The target is the site-specific recombinase XerD from Thermaerobacter subterraneus: MEAAILRFLKSLEAQGRSASTLKAYRWWLGRYARWCEEAGVDFRKASYQDMERFRDWLVAQGIQPQSRRQTITAVRSFYDFLAREGEVPANPVPRGLR

The starting binder is a nanobody, numbered sequentially along its chain: QVQLVESGGGLAKPGGSLRLSCVATGTISSEYFAGWYRQAPGKDRELVAEIFFGSLRIYADSVKGRFTISRDDAKNAVYLQMSDLKSEDTAVYYCNIAEYNDGSPYPDFDQYWGQGTRVTVSS

Predicted structure:
């Protein structure tokens, strides 16, 4: 998972995203990576139900709605990148997931 | 108030190894970046390694395959295992913890820095 996240962050840097934006993405994707490890989820095989479980885990951690939304947006962007690169068949993040 | 205490620096020969430790005292959240930066004489401080939540790691290209960052959340400790040391690794090494401010609509971090530990690599 680390290598995939680092490739995604490198693509954002190449697109001219700021250092502060890259640090924020590292933070939000770090939350997701931690959850995948703790939940035993293979990120390449994550289901839409796994994304709902991740959202519920964020709530259980006491993470505020705006920060949860930002985290889920970062995960959605990460899977858009993976789908474009052919590393996953489709983005598992539901369009309306909050 | 968070205070960071580094240790494990010193003199090493080329090809040698050192293990740096950083222990945080005080209260921090479970959500933080931990990292090591270094500053050689006459140069800017540069990132060496950073770890997020115990598993996501970033390394400077110059140290990949030689250095390993880790953390022990039970001890509030961050480690840098340095192997195959080179003269260009000579620097003051600083521990950094960046704690996320979840109350902000933007990513915002409270940062804490150690005083540094000196690493000297010479024959």
């Amino acid at each position: 998972m680390e290598a995939a996240i680092l490739r995604f962050l490198k693509s954002l840097e190449a697109q001219g995203r700021s250092a502060s934006t890259l640090k924020a993405y590292r933070w939000w994707l770090g939350r997701y990576a931690r959850w995948c490890e703790e939940a035993g989820v293979d990120f390449r095989k994550a289901s839409y139900q796994d994304m709902e479980r991740f959202r519920d885990w964020l709530v259980a951690q006491g993470i505020q709605p705006q920060s949860r939304r930002q985290t889920i947006t970062a995960v959605r962007s990460f899977y858009d990148f993976l789908a474009r690169e052919g590393e996953v068949p489709a983005n598992p993040v539901p369009r309306g997931l909050r | 108030q968070v205070q960071l205490v580094e240790s494990g620096g010193g003199l090493a020969k080329p090809g040698g190894s050192l293990r740096l430790s950083c222990v945080a005292t005080g209260t921090i959240s479970s959500e933080y970046f931990a990292g090591w930066y270094r500053q050689a004489p006459g140069k800017d401080r540069e990132l060496v390694a950073e770890i997020f939540f115990g598993s996501l790691r970033i390394y400077a290209d110059s140290v990949k395959g030689r250095f390993t960052i880790s953390r022990d959340d039970a001890k509030n400790a961050v480690y840098l295992q340095m192997s195959d040391l080179k003269s260009e690794d000579t620097a003051v090494y600083y521990c950094n913890i960046a704690e996320y401010n979840d109350g902000s609509p933007y990513p915002d971090f409270d940062q804490y820095w150690g005083q540094g530990t000196r690493v000297t690599v010479s024959s």

All structures and effects on binding here are computed predictions, not measurements.

What does F53L do in the binder's CDR2, where phenylalanine lies against the target's G30, R31 and R34? Predicted affinity is about unchanged, and the starting sequence remains the working design. Leucine keeps only the R34 contact, so the ring's wider coverage seems dispensable.

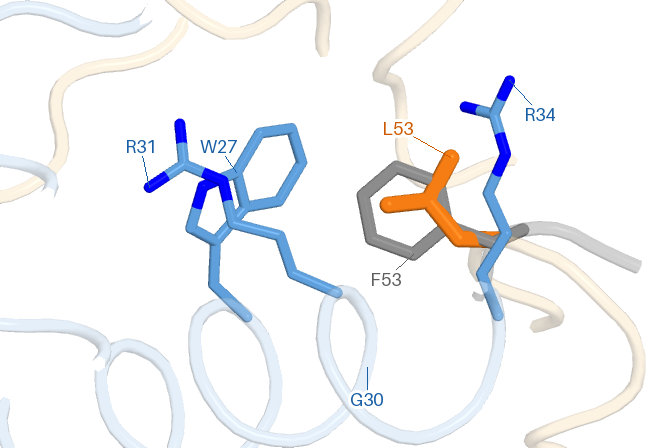
F53L beside target W27, G30, R31 and R34, with the old side chain gray, the new one orange and target residues blue. Each close-up shows one of several predicted models, with close polar atoms joined by dashes; the discussion ignores those that don't recur across predictions.

How about S55G, at a CDR2 serine that only grazes the target's E2 and E37? This design is less likely to bind, by the model, and is dropped. Its placement on the target is uncertain, so contacts offer no explanation, though glycine may loosen the loop.

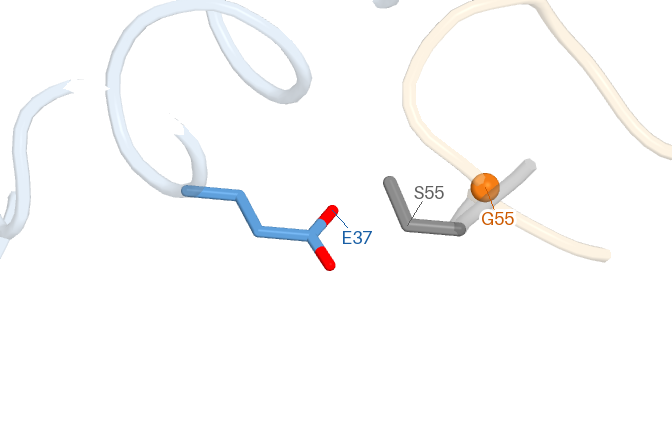
S55G laid onto the earlier design's pose, with target E37.

What happens when I58F and D102E come together? In CDR2, I58 touches target L6 and R26. In CDR3, D102 forms a salt bridge with target R31, contacts I63, and hydrogen-bonds to Q64 and S67. Predicted affinity increases, and both mutations enter the working design. F58 meets target I5 and R26, while E102 keeps only the salt bridge. Neither mutation can be credited alone.

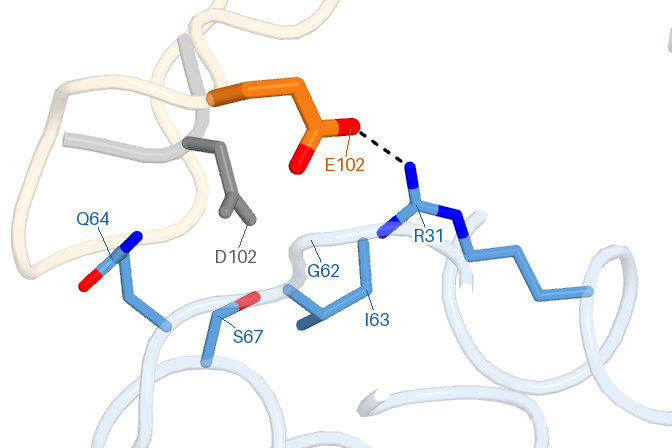
D102E with target R31, G62, I63, Q64 and S67.

What comes of F52Y, adding a hydroxyl to a CDR2 ring that rests on target W27 and G30? It is expected to enhance affinity and is carried forward. Tyrosine lies against target R26 and W27, and the binder's F53 gains contact with W27, G30 and R31. The loop may sit more snugly along this helix.

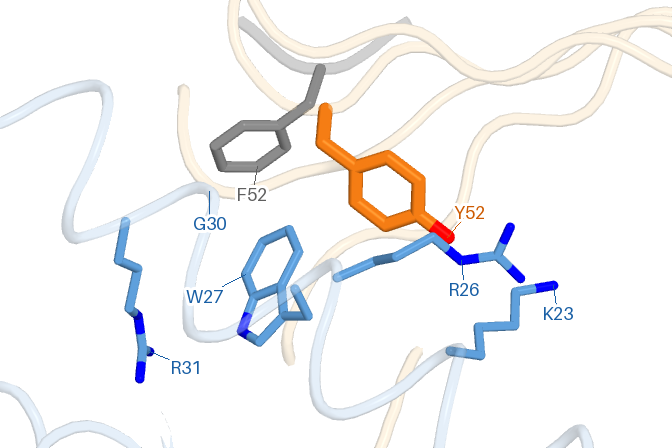
F52Y with target K23, R26, W27, G30 and R31.

And R57G, where the CDR2 arginine holds target E2 through a salt bridge and a backbone hydrogen bond? Predicted affinity decreases sharply, so arginine stays. Glycine makes no lasting contact. Losing the charge pair while freeing the backbone probably unfastens this edge of the interface.

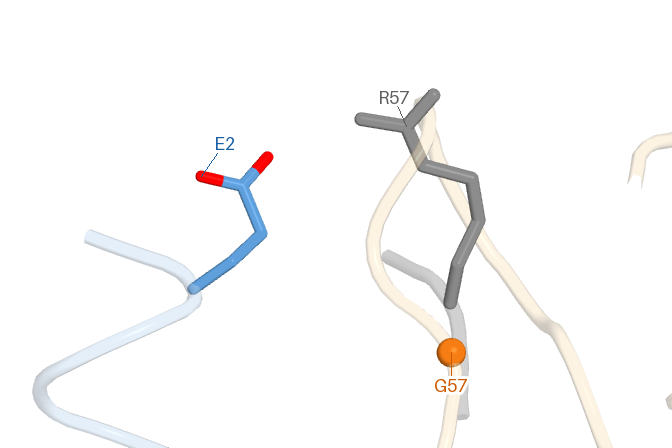
R57G with target E2.

Does Y106Q matter, given that this CDR3 tyrosine has no consistent contact with the target? The mutation is expected to reduce affinity and is discarded. Glutamine only brushes target Q66 and Q70, while binder R57 loses its salt bridge and binder Y100 switches its hydrogen bond from S67 to Q70. The tyrosine may help shape the loop.

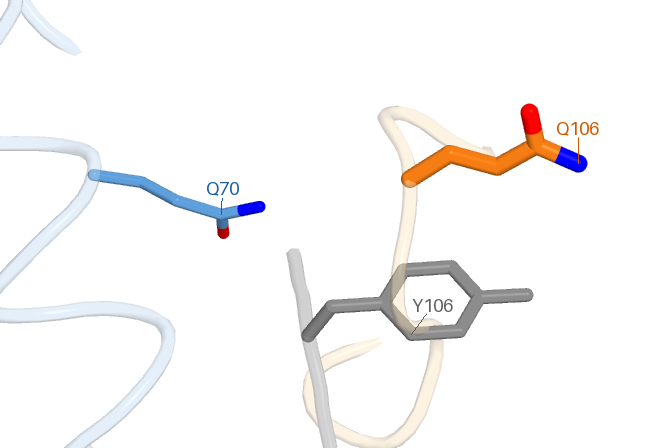
Y106Q with target Q70, the old binder laid onto the new pose.

How do F53K and E102N fare together? F53 now covers target W27, G30, R31 and R34, while E102 lightly touches G62, I63 and Q64. By the model, the pair is less likely to bind, and neither is kept. Lysine puts a positive charge near target R34, and asparagine just skims Q64. Repulsion is plausible, but the effects cannot be separated.

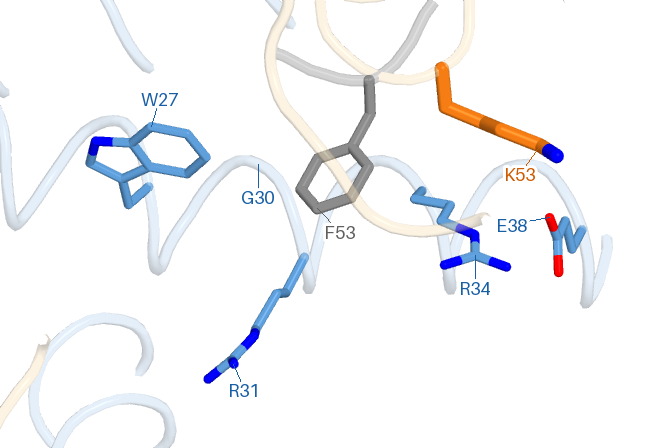
F53K with target W27, G30, R31, R34 and E38.

What if the same phenylalanine becomes a branched hydrocarbon, through F53I? No real change in affinity is expected, and the working design stands. Like leucine, isoleucine touches only target R34, suggesting that an uncharged, nonpolar side chain suffices here.

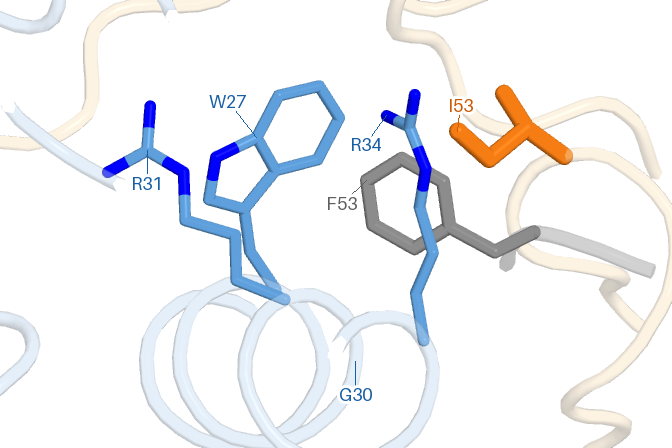
F53I with target W27, G30, R31 and R34.

Where does L56M lead, at a CDR2 leucine nestled against target E2, I5 and R26? Predicted affinity decreases, and leucine is retained. Methionine trades R26 for target A33, and binder R57 loses its salt bridge. A compact, branched side chain may fit this space better than a long, flexible one.

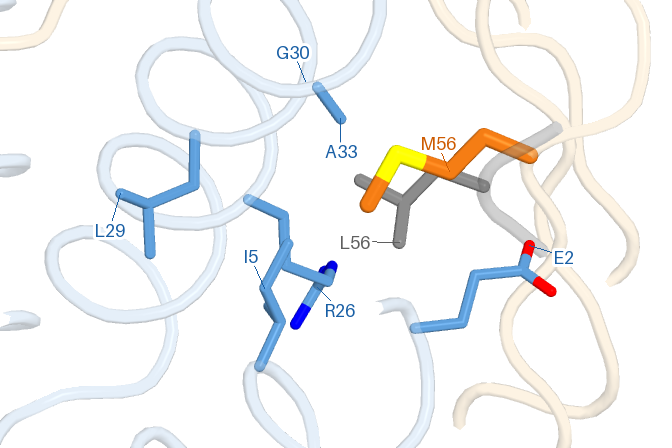
L56M with target E2, I5, R26, L29, G30 and A33.

What about F58Y, on a ring that now contacts target L6, L9 and R26? The design is less likely to bind, by the model, and is set aside. Tyrosine keeps R26 but loses both leucines, perhaps because a polar hydroxyl suits that greasy patch poorly.

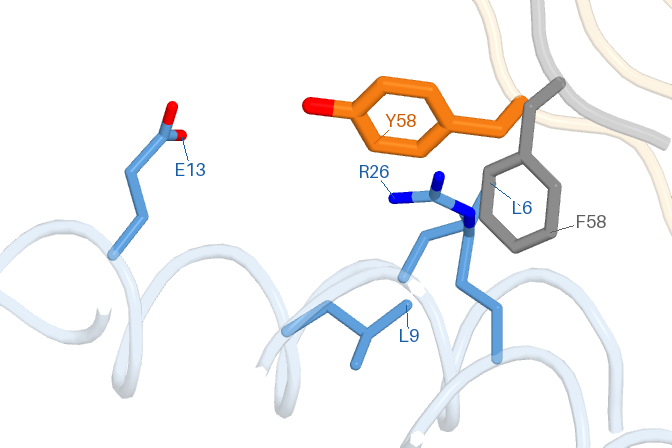
F58Y with target L6, L9, E13 and R26.

What follows from R57T with Y100F? R57 pairs with target E2, and Y100 in CDR3 leans on W27 and hydrogen-bonds to S67. Together they are expected to reduce affinity, so both are left behind. Threonine keeps the backbone bond to E2 without the salt bridge, and phenylalanine touches W27 and W28 but cannot bond to S67. Either loss could be responsible.

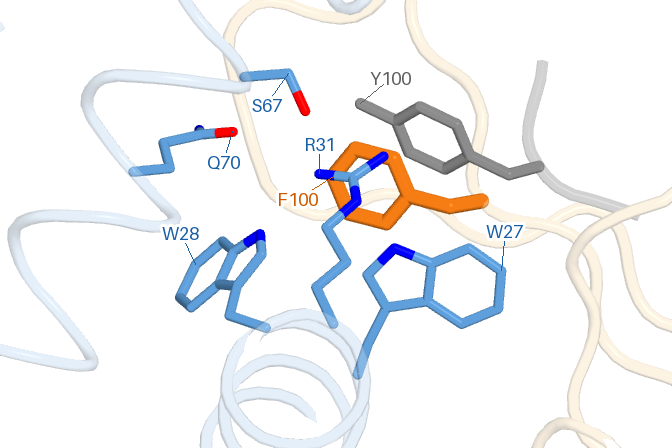
Y100F with target W27, W28, R31, S67 and Q70.

What is the effect of E50D, shortening a CDR2 acid that forms salt bridges with target K23 and R26? Predicted affinity decreases, and glutamate remains. Aspartate pairs only with R26, apparently lacking the reach to serve both.

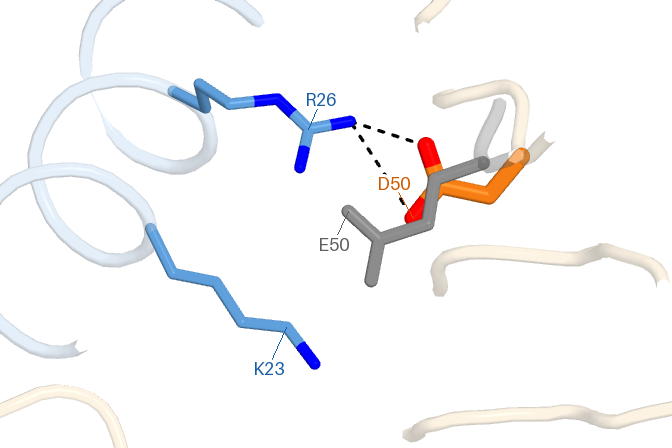
E50D with target K23 and R26.

How does S30R play out in CDR1, where serine makes only glancing contact with target R34? This design is much more likely to bind, by the model, and becomes the working design. The arginine itself finds no stable partner. However, binder S55 gains a hydrogen bond to the target's G30 backbone and contact with R34, and binder E102 bonds to S67. The benefit may be indirect.

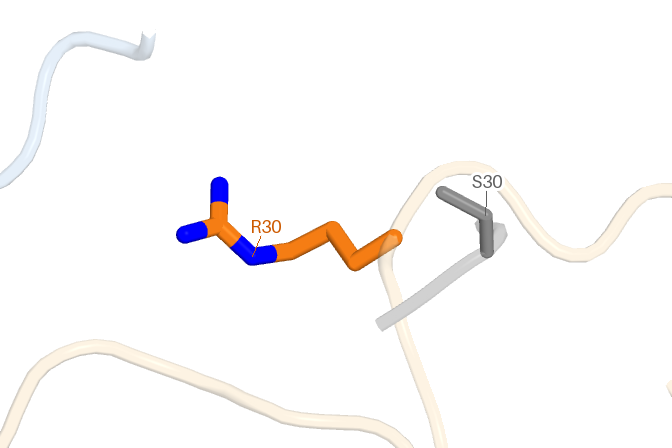
S30R, the old binder laid onto the new pose, with no target residue close enough to draw.

What results from pairing F58I with G103D? F58 sits against target L6, L9 and R26, while G103 in CDR3 scarcely meets S67. The combination is expected to enhance affinity, and both are adopted. The restored isoleucine touches only R26, and the aspartate has no regular partner. Elsewhere, the binder's framework Y37 gains a hydrogen bond to K23, Y100 to the Q64 backbone, and P105's backbone to W28, while other CDR3 contacts disappear. Loop rearrangement may explain the gain, but neither mutation is isolated.

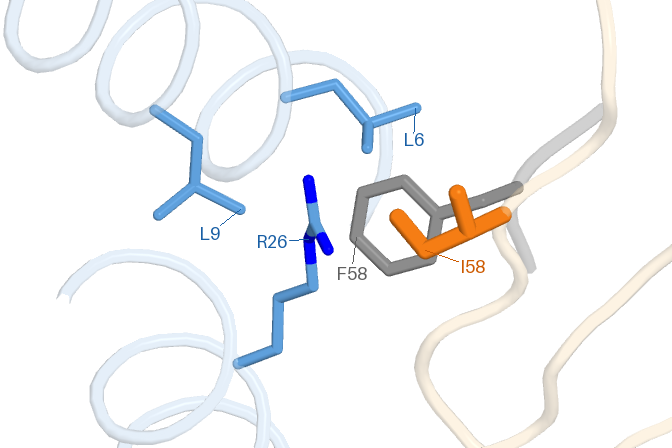
F58I with target L6, L9 and R26.

What does Y52L do where tyrosine lies against target R26 and W27? A large decrease in affinity is predicted, and tyrosine is kept. Leucine touches the same residues, so contact partners alone do not explain this. A broad, flat ring may fit arginine and tryptophan much better.

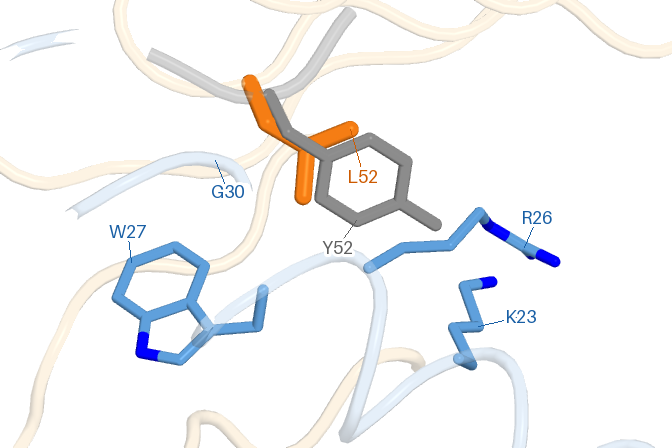
Y52L with target K23, R26, W27 and G30.

And Y52Q, placing an amide at that same spot beside target R26 and W27? It is far less likely to bind, by the model, and is not adopted. Glutamine touches W27 and hydrogen-bonds to its backbone but loses R26, while binder L56 loses L6 and R26. The new bond seemingly cannot make up for an aromatic ring.

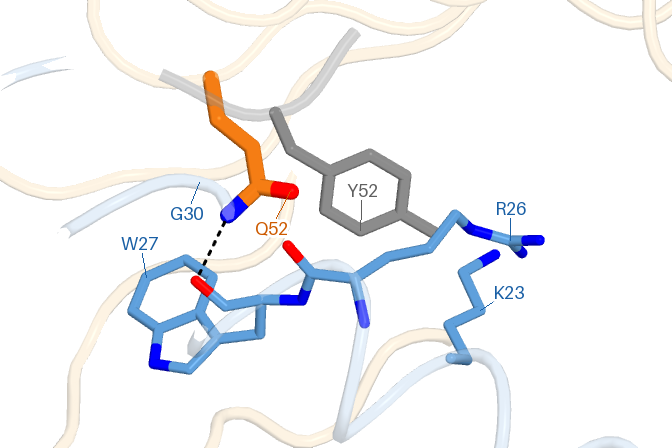
Y52Q with target K23, R26, W27 and G30.

The best design carries S30R, F52Y, D102E and G103D, and its predicted affinity is far above that of the start: QVQLVESGGGLAKPGGSLRLSCVATGTISREYFAGWYRQAPGKDRELVAEIYFGSLRIYADSVKGRFTISRDDAKNAVYLQMSDLKSEDTAVYYCNIAEYNEDSPYPDFDQYWGQGTRVTVSS

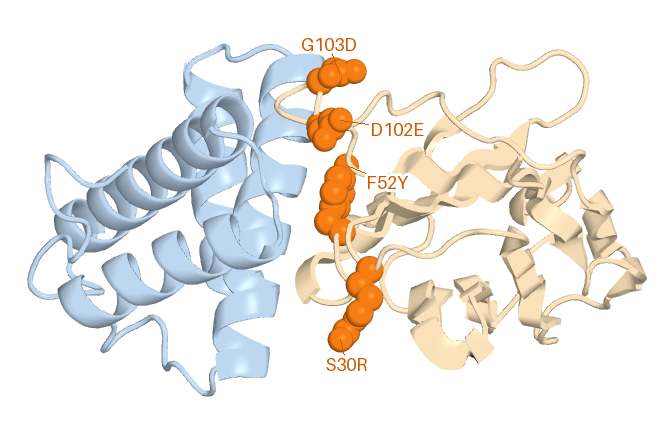
The final complex, with the target pale blue, the binder pale orange and side chains that differ from the start as orange spheres.

The predictions favor surrounding the target's W27 with binder rings, including F33, Y52, Y100, Y106 and F109. Position 52 prefers an aromatic side chain, with tyrosine the best tried. They also favor matching the target's charges: binder E50 reaches K23 and R26, E31 pairs with R31, and R57 holds E2. Arginine is preferred at binder position 30, and in the confidently modelled final complex it reaches target E38, despite lying near R34.

Nonpolar side chains suit the rest of the CDR2 contact: leucine at 56, phenylalanine or isoleucine at 58, and phenylalanine, leucine or isoleucine at 53. The predictions argue against losing the ring at 52, glycine at 55 or 57, a shorter acid at 50, methionine at 56, tyrosine at 58 and glutamine at 106. Lysine at 53 is also suspect, though it was tried only alongside another mutation.